Biochemist: The target is the molybdopterin synthase sulfur carrier subunit from an unclassified Synechococcus: MGETRLSAACTVQVLLFASLRDRAGWSSRPFTLSAHTLCTPQAIWQLLDLGAWPGGVRVAVNQSFVAADHPLNDGDELAFLPPFTGG

The starting binder is an antibody Fv: VH: QITLKESGPTLVKPTQTLTLTCTVSGFSLTSYGVNWIRQPPGKALEWLGVILPTDYKAYNAAFMSRLTITKDNSKNQVVLTMNNMDPVDTATYYCARNLTPVGPFGLDYWGQGTLVTVSS VL: DIQMTQSPSSLSASVGDRVTITCKASQDISINLAWYQQKPGKAPKLLIYDASTRHTGVPDRFSGSGYGTDFTFTISSLQPEDIATYFCQQTVSNEFTFGQGTKLEIK

In silico complex, binder last:
């Protein structure tokens, strides 16, 4: 038994901090990924056109740091933080 | 001055492949995404897809099996290829750019559009 | 996908009238809504984004409001050059969808 399921559309609240917020000109917005798009931080980063995924960008889901390929659920809060400046 | 202009054939036969070129000026394809939108005569606008500065592409699910969007940053060109054209695909085709480099807020500059008729 | 429904589909008004058009989204889109003007034979022109922010160069008589699912576009004092079809568009999703349009005519 095998079945292929389409991904459900997911809406997440995207938060941008520090230089990311300044570059984007906004700090918080909802964003909906369509049902055929895998809902991950990396996918949202790409579709928001935030650039190449730079080393050192950190991502948090519901206030916990996660990997860029972490599966998101509808209603999650997704934060993108720029790299720490040295020490 | 920001401009976009669609060019390509105005008449295509059923089953043929449509290729349209959007030539842009006044902004860089490395900074702004460009979308393709069509409008059948007397009907609503339909979004077809986008190519982003990073070369990432997204397509309308209803069309994705027959659409390809590519670009050449140095030539300021975005190319739409749509296979297996049918008379229902008769529409005015527009290219339009994203309002901002970051995030989807709307489409601030549009080309004048090109009518493509699909008939025998 | 997110469906956008406009009303009315058409209307007639006199120069100087206040005109109101509504747009309803099939789900909560917060403020992520744009309004466009399309004159006959021309491409759409962006008027409003983020529900209420006027795009550069758009006259003050054009305004928008709303949040969530219900949005309103207003022309405070209709001018002859405002004859057009007006469209809303959700901007919350990576797959844009447009309303079916509202055709505005001058009496």
């Amino acid at each position: 038994m095998g079945e292929t399921r389409l991904s459900a559309a997911c809406t997440v609240q995207v938060l941008l901090f520090a230089s990311l917020r300044d570059r984007a000109g906004w700090s918080s917005r909802p964003f909906t990924l369509s049902a055929h798009t895998l809902c991950t931080p990396q996918a949202i980063w790409q579709l928001l056109d935030l650039g190449a995924w730079p080393g050192g960008v950190r991502v948090a889901v519901n206030q916990s740091f996660v990997a860029a390929d972490h599966p998101l659920n509808d209603g999650d809060e997704l934060a993108f933080l720029p790299p720490f400046t040295g020490g | 001055q920001i401009t976009l202009k669609e060019s390509g054939p105005t008449l295509v036969k059923p089953t043929q492949t449509l290729t349209l070129t959007c030539t842009v000026s006044g902004f860089s394809l490395t900074s702004y995404g460009v979308n393709w939108i069509r409008q059948p005569p007397g009907k609503a606008l339909e979004w077809l897809g986008v190519i982003l500065p990073t070369d990432y592409k997204a397509y309308n699910a209803a069309f994705m099996s027959r659409l390809t969007i590519t670009k050449d940053n140095s030539k300021n060109q975005v190319v739409l290829t749509m296979n297996n054209m049918d008379p229902v695909d008769t529409a005015t085709y527009y290219c339009a750019r994203n309002l901002t480099p970051v995030g989807p807020f709307g489409l601030d500059y549009w080309g004048q559009g090109t009518l493509v008729t699909v008939s025998s | 996908d997110i469906q956008m429904t406009q009303s009315p589909s058409s209307l007639s008004a006199s120069v100087g009238d206040r005109v109101t058009i509504t747009c309803k989204a099939s789900q909560d889109i917060s403020i992520n809504l744009a309004w466009y003007q399309q004159k006959p034979g021309k491409a759409p022109k962006l008027l409003i984004y983020d529900a209420s922010t006027r795009h550069t160069g758009v006259p003050d008589r054009f305004s928008g409001s709303g949040y969530g699912t219900d949005f309103t576009f207003t022309i405070s004092s209709l001018q002859p050059e405002d004859i057009a079809t007006y469209f809303c568009q959700q901007t919350v999703s990576n797959e844009f969808t447009f309303g079916q349009g509202t055709k505005l005519e001058i009496k």

What does the site look like?

Structural biologist: It includes a target strand from R29 to L33, loop residues such as W26, S34 and H36, and a helical stretch from Q46 to L48 that runs into a loop at D49. Numbering is sequential along each chain, and I label binder residues heavy or light. Nothing here is measured in a lab; structures and outcomes alike are computed predictions.

Biochemist: Heavy P104, in CDR-H3, rests against target F31. If I order heavy P104M, should I expect better or worse binding?

Structural biologist: Better; predicted binding improves, and this becomes the best design so far. Methionine keeps target F31 and also reaches L47, although light S30 leaves target P30 and light S93 loses its hydrogen bond to the target T32 backbone. A larger hydrophobic side chain probably suits this nonpolar patch.

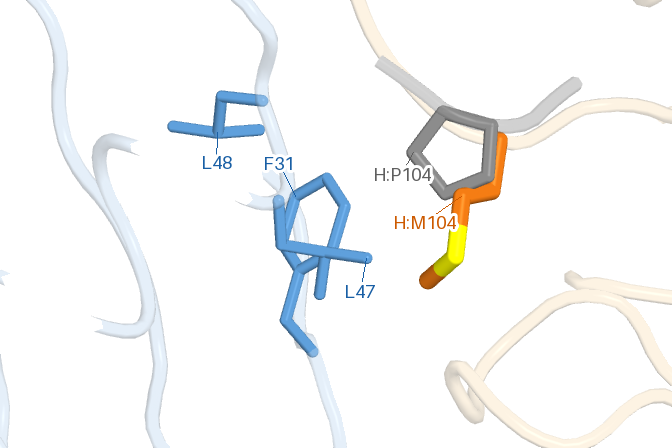
Heavy P104M beside target F31, L47 and L48, with the old side chain gray, the new one orange and the target's residues blue. Here and below, any dashes link polar atoms that lie close in one sampled model; the discussion ignores those that don't recur across predictions.

Biochemist: Light N94, in CDR-L3, pairs backbones with target T32, hydrogen-bonds to the S34 backbone and touches L47. After light N94L, does the antibody bind more or less avidly?

Structural biologist: Far less avidly, the prediction suggests, and no reliable pose emerges. Leucine's side chain cannot form hydrogen bonds, so I suspect the amide helps fasten this loop to the target's backbone.

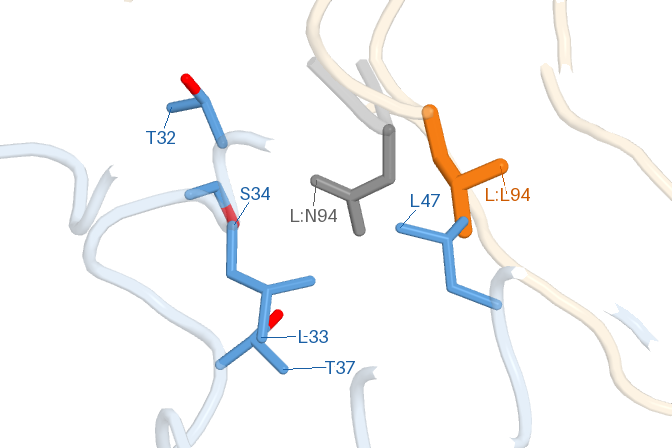
Light N94L laid onto the earlier design's pose, with target T32, L33, S34, T37 and L47.

Biochemist: Heavy F105, in CDR-H3, lies against target W26 and R29. Does heavy F105E favor binding or disfavor it?

Structural biologist: It strongly disfavors it in the prediction, leaving the antibody's placement uncertain. Glutamate might seem a natural partner for arginine, but the ring probably offers both target residues a broad, flat surface that a charge cannot replace.

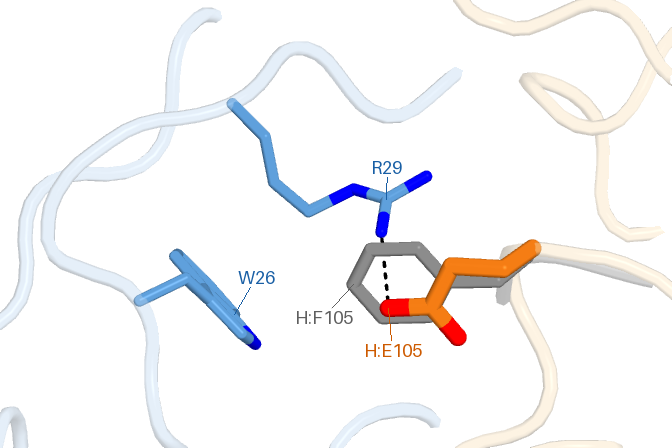
Heavy F105E beside target W26 and R29.

Biochemist: Light V92, in CDR-L3, touches target P30 and shares a backbone hydrogen bond with T32. Would light V92I hurt how the antibody sticks?

Structural biologist: No, it's actually predicted to help, and it joins heavy P104M in the best design so far. Isoleucine keeps the backbone bond and lies along target P30, F31 and T32. Its extra carbon seems to fill space against the strand while preserving valine's branched shape.

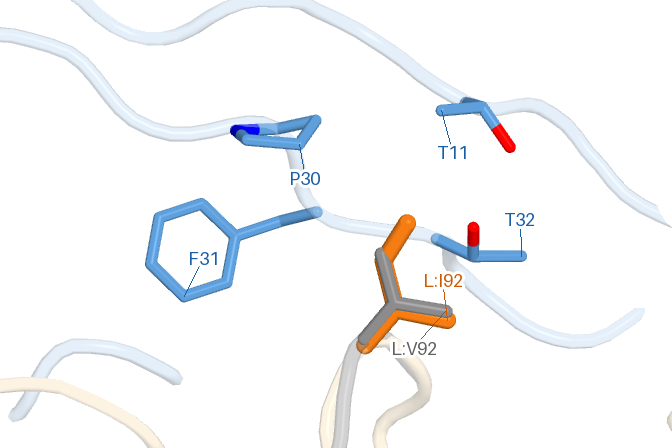
Light V92I beside target T11, P30, F31 and T32.

Biochemist: Next door, light S93 sits against target T32. Is light S93T expected to enhance affinity or reduce it?

Structural biologist: It's expected to reduce it sharply. There is no dependable pose, so contacts can't explain why one methyl group costs so much. Perhaps there is little room where this loop meets the strand.

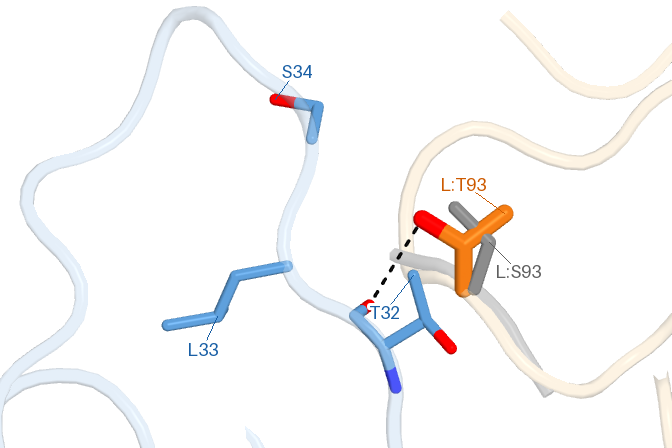
Light S93T beside target T32, L33 and S34.

Biochemist: Light I92 now covers target P30, F31 and T32. I'm considering ordering light I92M. Does it bind better or worse than the best design so far?

Structural biologist: Worse; predicted binding drops. Methionine retains target P30, F31 and the backbone bond, but no longer packs against T32. An unbranched, flexible chain probably fits less snugly.

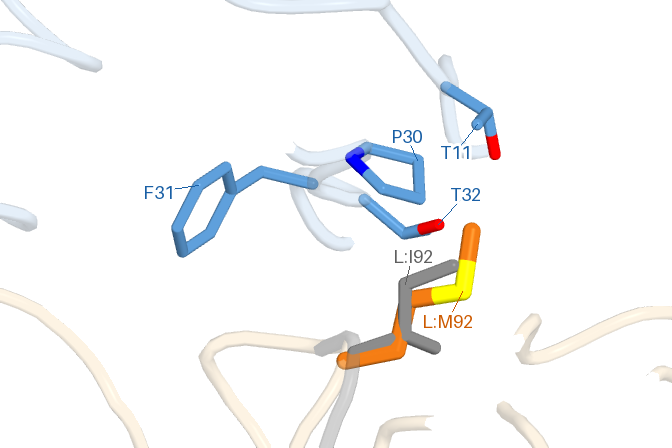
Light I92M beside target T11, P30, F31 and T32.

Biochemist: Heavy Y56, in CDR-H2, leans on target Q46. Is binding more or less avid after heavy Y56Q?

Structural biologist: Much less avid, by the prediction, and the complex has no convincing arrangement. Glutamine can still form hydrogen bonds, so my inference is that the target helix favors the broad aromatic ring.

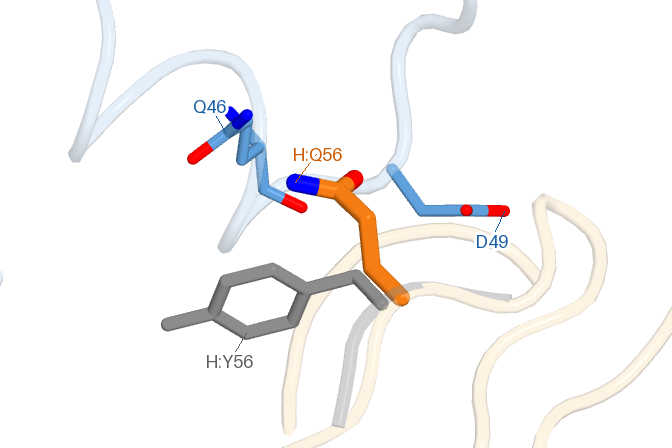
Heavy Y56Q laid onto the earlier design's pose, with target Q46 and D49.

Biochemist: Back at light I92, which lies along target P30 to T32, does light I92F favor or disfavor binding?

Structural biologist: It's predicted to disfavor it heavily, with no trustworthy pose to inspect. Being hydrophobic is apparently not enough, and a rigid ring may be too bulky to let the two backbones pair.

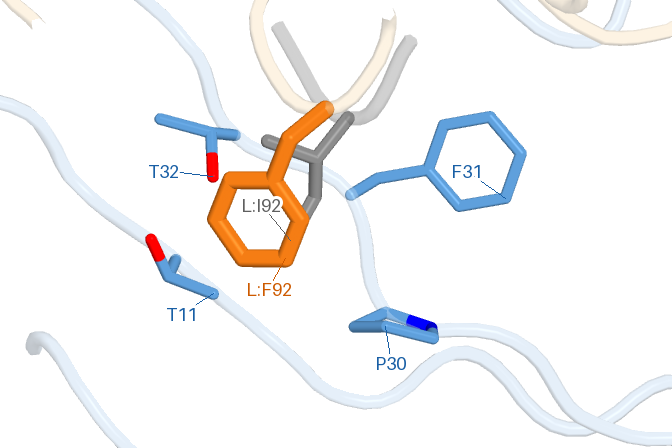
Light I92F beside target T11, P30, F31 and T32.

Biochemist: Would light S93Y, replacing the serine that touches target T32, hurt the antibody's grip?

Structural biologist: Yes, it's predicted to hurt badly, and the antibody can't be placed with confidence. Taken with the threonine result, that suggests a position too cramped for a larger side chain.

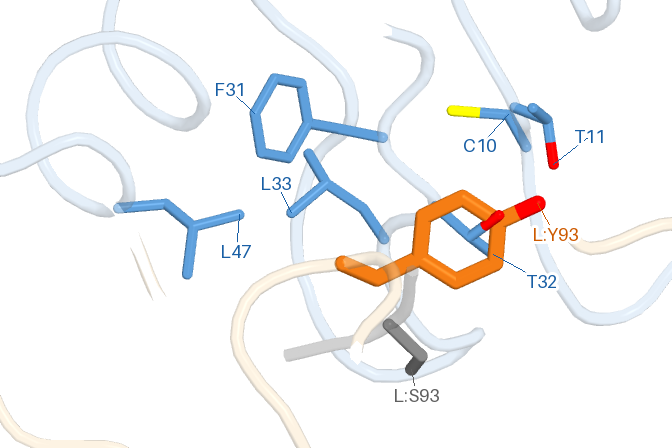
Light S93Y laid onto the earlier design's pose, with target C10, T11, F31, T32, L33 and L47.

Biochemist: Light T91, also in CDR-L3, makes no consistent contact with the target. Should light T91D be affinity-enhancing or affinity-reducing?

Structural biologist: It's expected to be strongly reducing. Aspartate makes no lasting contact either. Heavy T54 gains target D49 and heavy Y56 gains target L47, but heavy M104 leaves target F31 and light N32 loses its hydrogen bond to target R29. The charge may act indirectly, by unsettling the antibody's own loops.

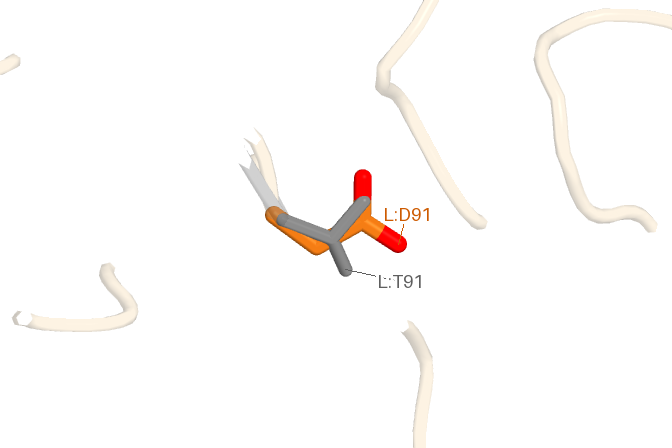
Light T91D, with no target residue close enough to be drawn.

Biochemist: Heavy M104 touches target F31 and L47. Before I order heavy M104I, does it bind better or worse than the best design so far?

Structural biologist: Neither; it's predicted to be about the same, so methionine stays. Isoleucine touches only target F31, while heavy Y56 picks up target L47. Light S93 gains a hydrogen bond to the target T32 backbone, and light N94 loses its own. These exchanges may cancel out.

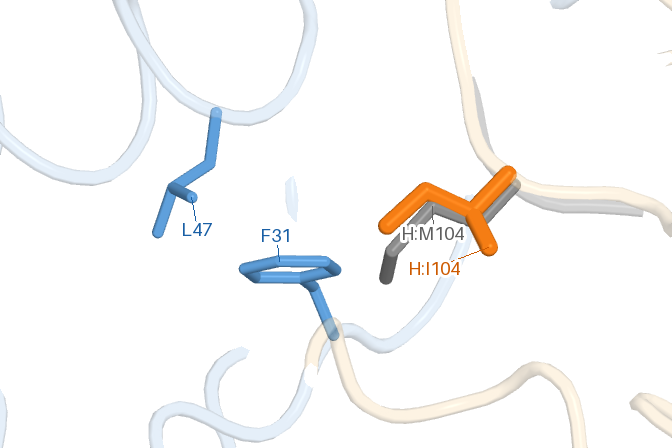
Heavy M104I beside target F31 and L47.

Biochemist: Light I92Y replaces the isoleucine against target P30, F31 and T32. Does that design bind more or less avidly?

Structural biologist: Far less avidly, as modelled, and without a credible pose. Tyrosine echoes phenylalanine, which supports the idea that an aromatic ring doesn't fit beside this strand.

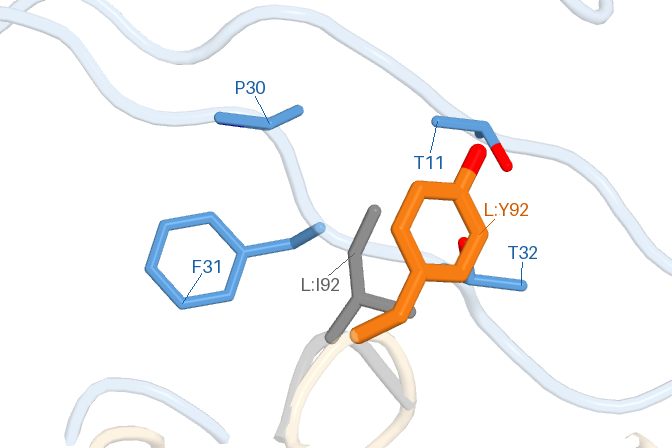
Light I92Y laid onto the earlier design's pose, with target T11, P30, F31 and T32.

Biochemist: And heavy Y56D, at the tyrosine resting on target Q46? Does it favor binding or disfavor it?

Structural biologist: It greatly disfavors predicted binding, and the pose is again uncertain. Like glutamine, aspartate gives up the ring, and its charge might also be unwelcome near target D49.

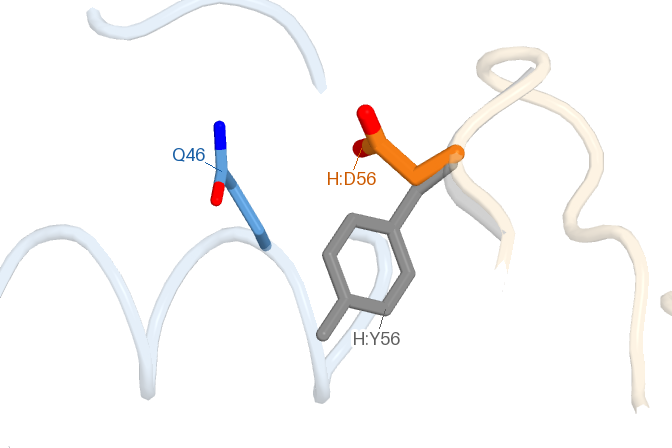
Heavy Y56D laid onto the earlier design's pose, with target Q46.

Biochemist: Light S93N puts an amide where serine meets target T32. Would it hurt how the binder sticks?

Structural biologist: Yes, it's predicted to hurt a great deal. The pose shifts, and asparagine touches target S34 instead. New contacts join heavy T54 to target D49, heavy F105 to target F31 and light N32 to target T32. However, heavy L52, P53 and M104 lose target L47, D49 and F31, respectively. Every replacement tried here is larger than serine, so crowding remains plausible.

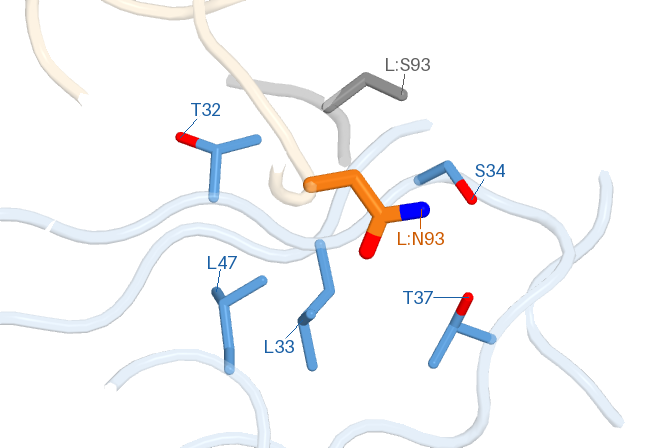
Light S93N, with the old binder laid onto the new pose beside target T32, L33, S34, T37 and L47.

Biochemist: Heavy M104E swaps the methionine on target F31 and L47 for glutamate. Is that expected to raise or lower affinity?

Structural biologist: It's expected to lower it steeply. Glutamate still reaches target L47 but loses F31, which proline, methionine and isoleucine all touch. Pressing a carboxylate against this nonpolar patch probably strips away its water with little in return.

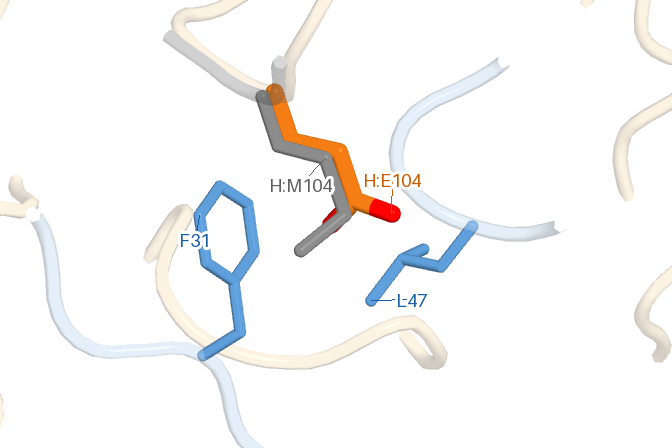
Heavy M104E beside target F31 and L47.

Biochemist: Heavy P53, in CDR-H2, rests against target D49. Suppose I order heavy P53S. Is binding better or worse?

Structural biologist: Better; computed binding improves, and the mutation joins the best design so far. Serine hydrogen-bonds to target D49 through both backbone and side chain. Proline has neither a backbone NH nor a hydroxyl, which likely explains the gain. Meanwhile, heavy Y56 takes over the contact with target L47 from heavy M104.

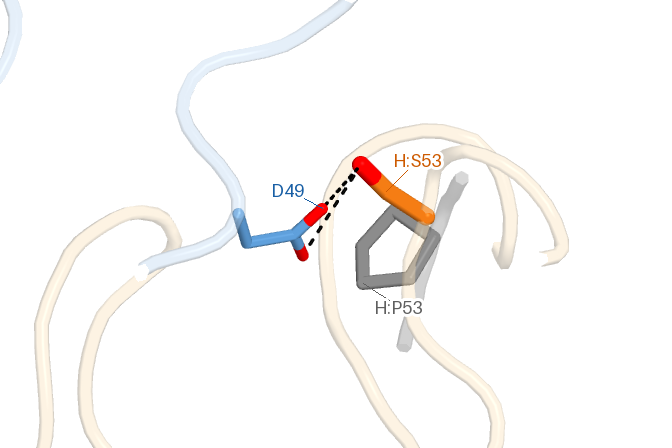
Heavy P53S beside target D49.

Biochemist: In that design, light I92 still lies along target P30, F31 and T32. After light I92Q, is binding more or less avid?

Structural biologist: Less avid, the prediction indicates. Glutamine keeps target P30, F31 and the backbone bond, but trades packing against T32 for a hydrogen bond. Light S30 regains target P30, while heavy V102 loses its backbone hydrogen bond to target W26. The new polar contact apparently doesn't repay the loss of isoleucine's fit.

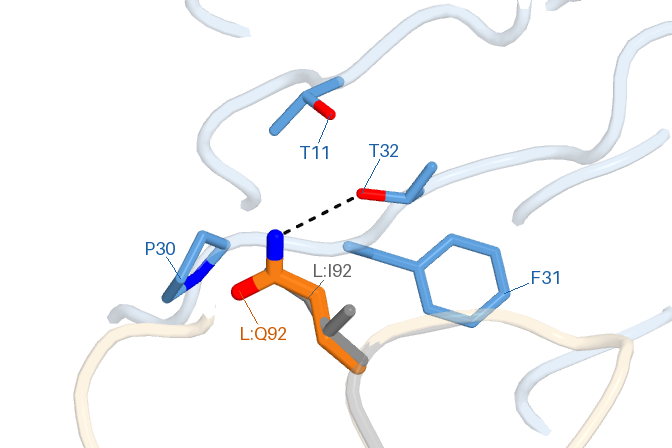
Light I92Q beside target T11, P30, F31 and T32.

Biochemist: Which design comes out best overall?

Structural biologist: The one with heavy P53S, heavy P104M and light V92I. It is predicted to bind far better than the start, and its interface is modelled with confidence.

Its sequence is: VH: QITLKESGPTLVKPTQTLTLTCTVSGFSLTSYGVNWIRQPPGKALEWLGVILSTDYKAYNAAFMSRLTITKDNSKNQVVLTMNNMDPVDTATYYCARNLTPVGMFGLDYWGQGTLVTVSS VL: DIQMTQSPSSLSASVGDRVTITCKASQDISINLAWYQQKPGKAPKLLIYDASTRHTGVPDRFSGSGYGTDFTFTISSLQPEDIATYFCQQTISNEFTFGQGTKLEIK

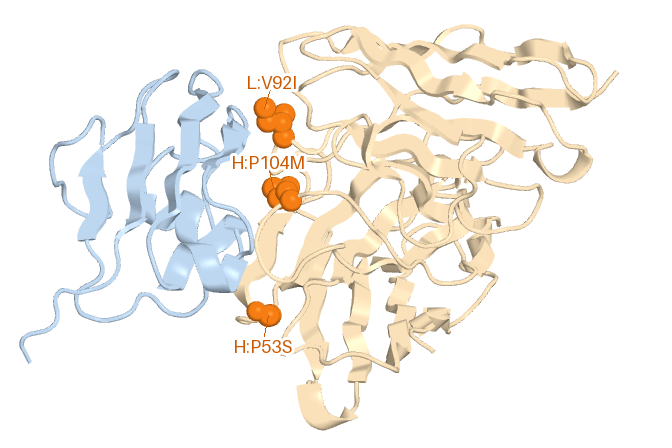
The whole final complex, with the target pale blue, the binder pale orange and the side chains that differ from the start as orange spheres.

Biochemist: So what does this target want from a binder?

Structural biologist: Along the target strand, the predictions favor a closely fitted CDR-L3. That means branched, hydrophobic isoleucine at light 92, small serine at light 93 and asparagine at light 94, with light I92 and N94 pairing backbones with target T32.

On the heavy chain, they favor methionine or isoleucine at 104 against target F31, and a hydrogen-bond donor such as serine at 53 for target D49. They also favor aromatic rings, with heavy F105 against target W26 and R29, and heavy Y56 against target Q46 and L47. Light D50 forms a salt bridge with target R29 and heavy G103 pairs backbones with target L48, though no mutation tests either.

The predictions argue against enlarging light S93, replacing light N94 with leucine, putting rings or long unbranched chains at light 92, or giving up the rings at heavy 56 and 105. They also disfavor acidic side chains at heavy 56, 104 and 105, and even at light 91, which has no steady contact with the target.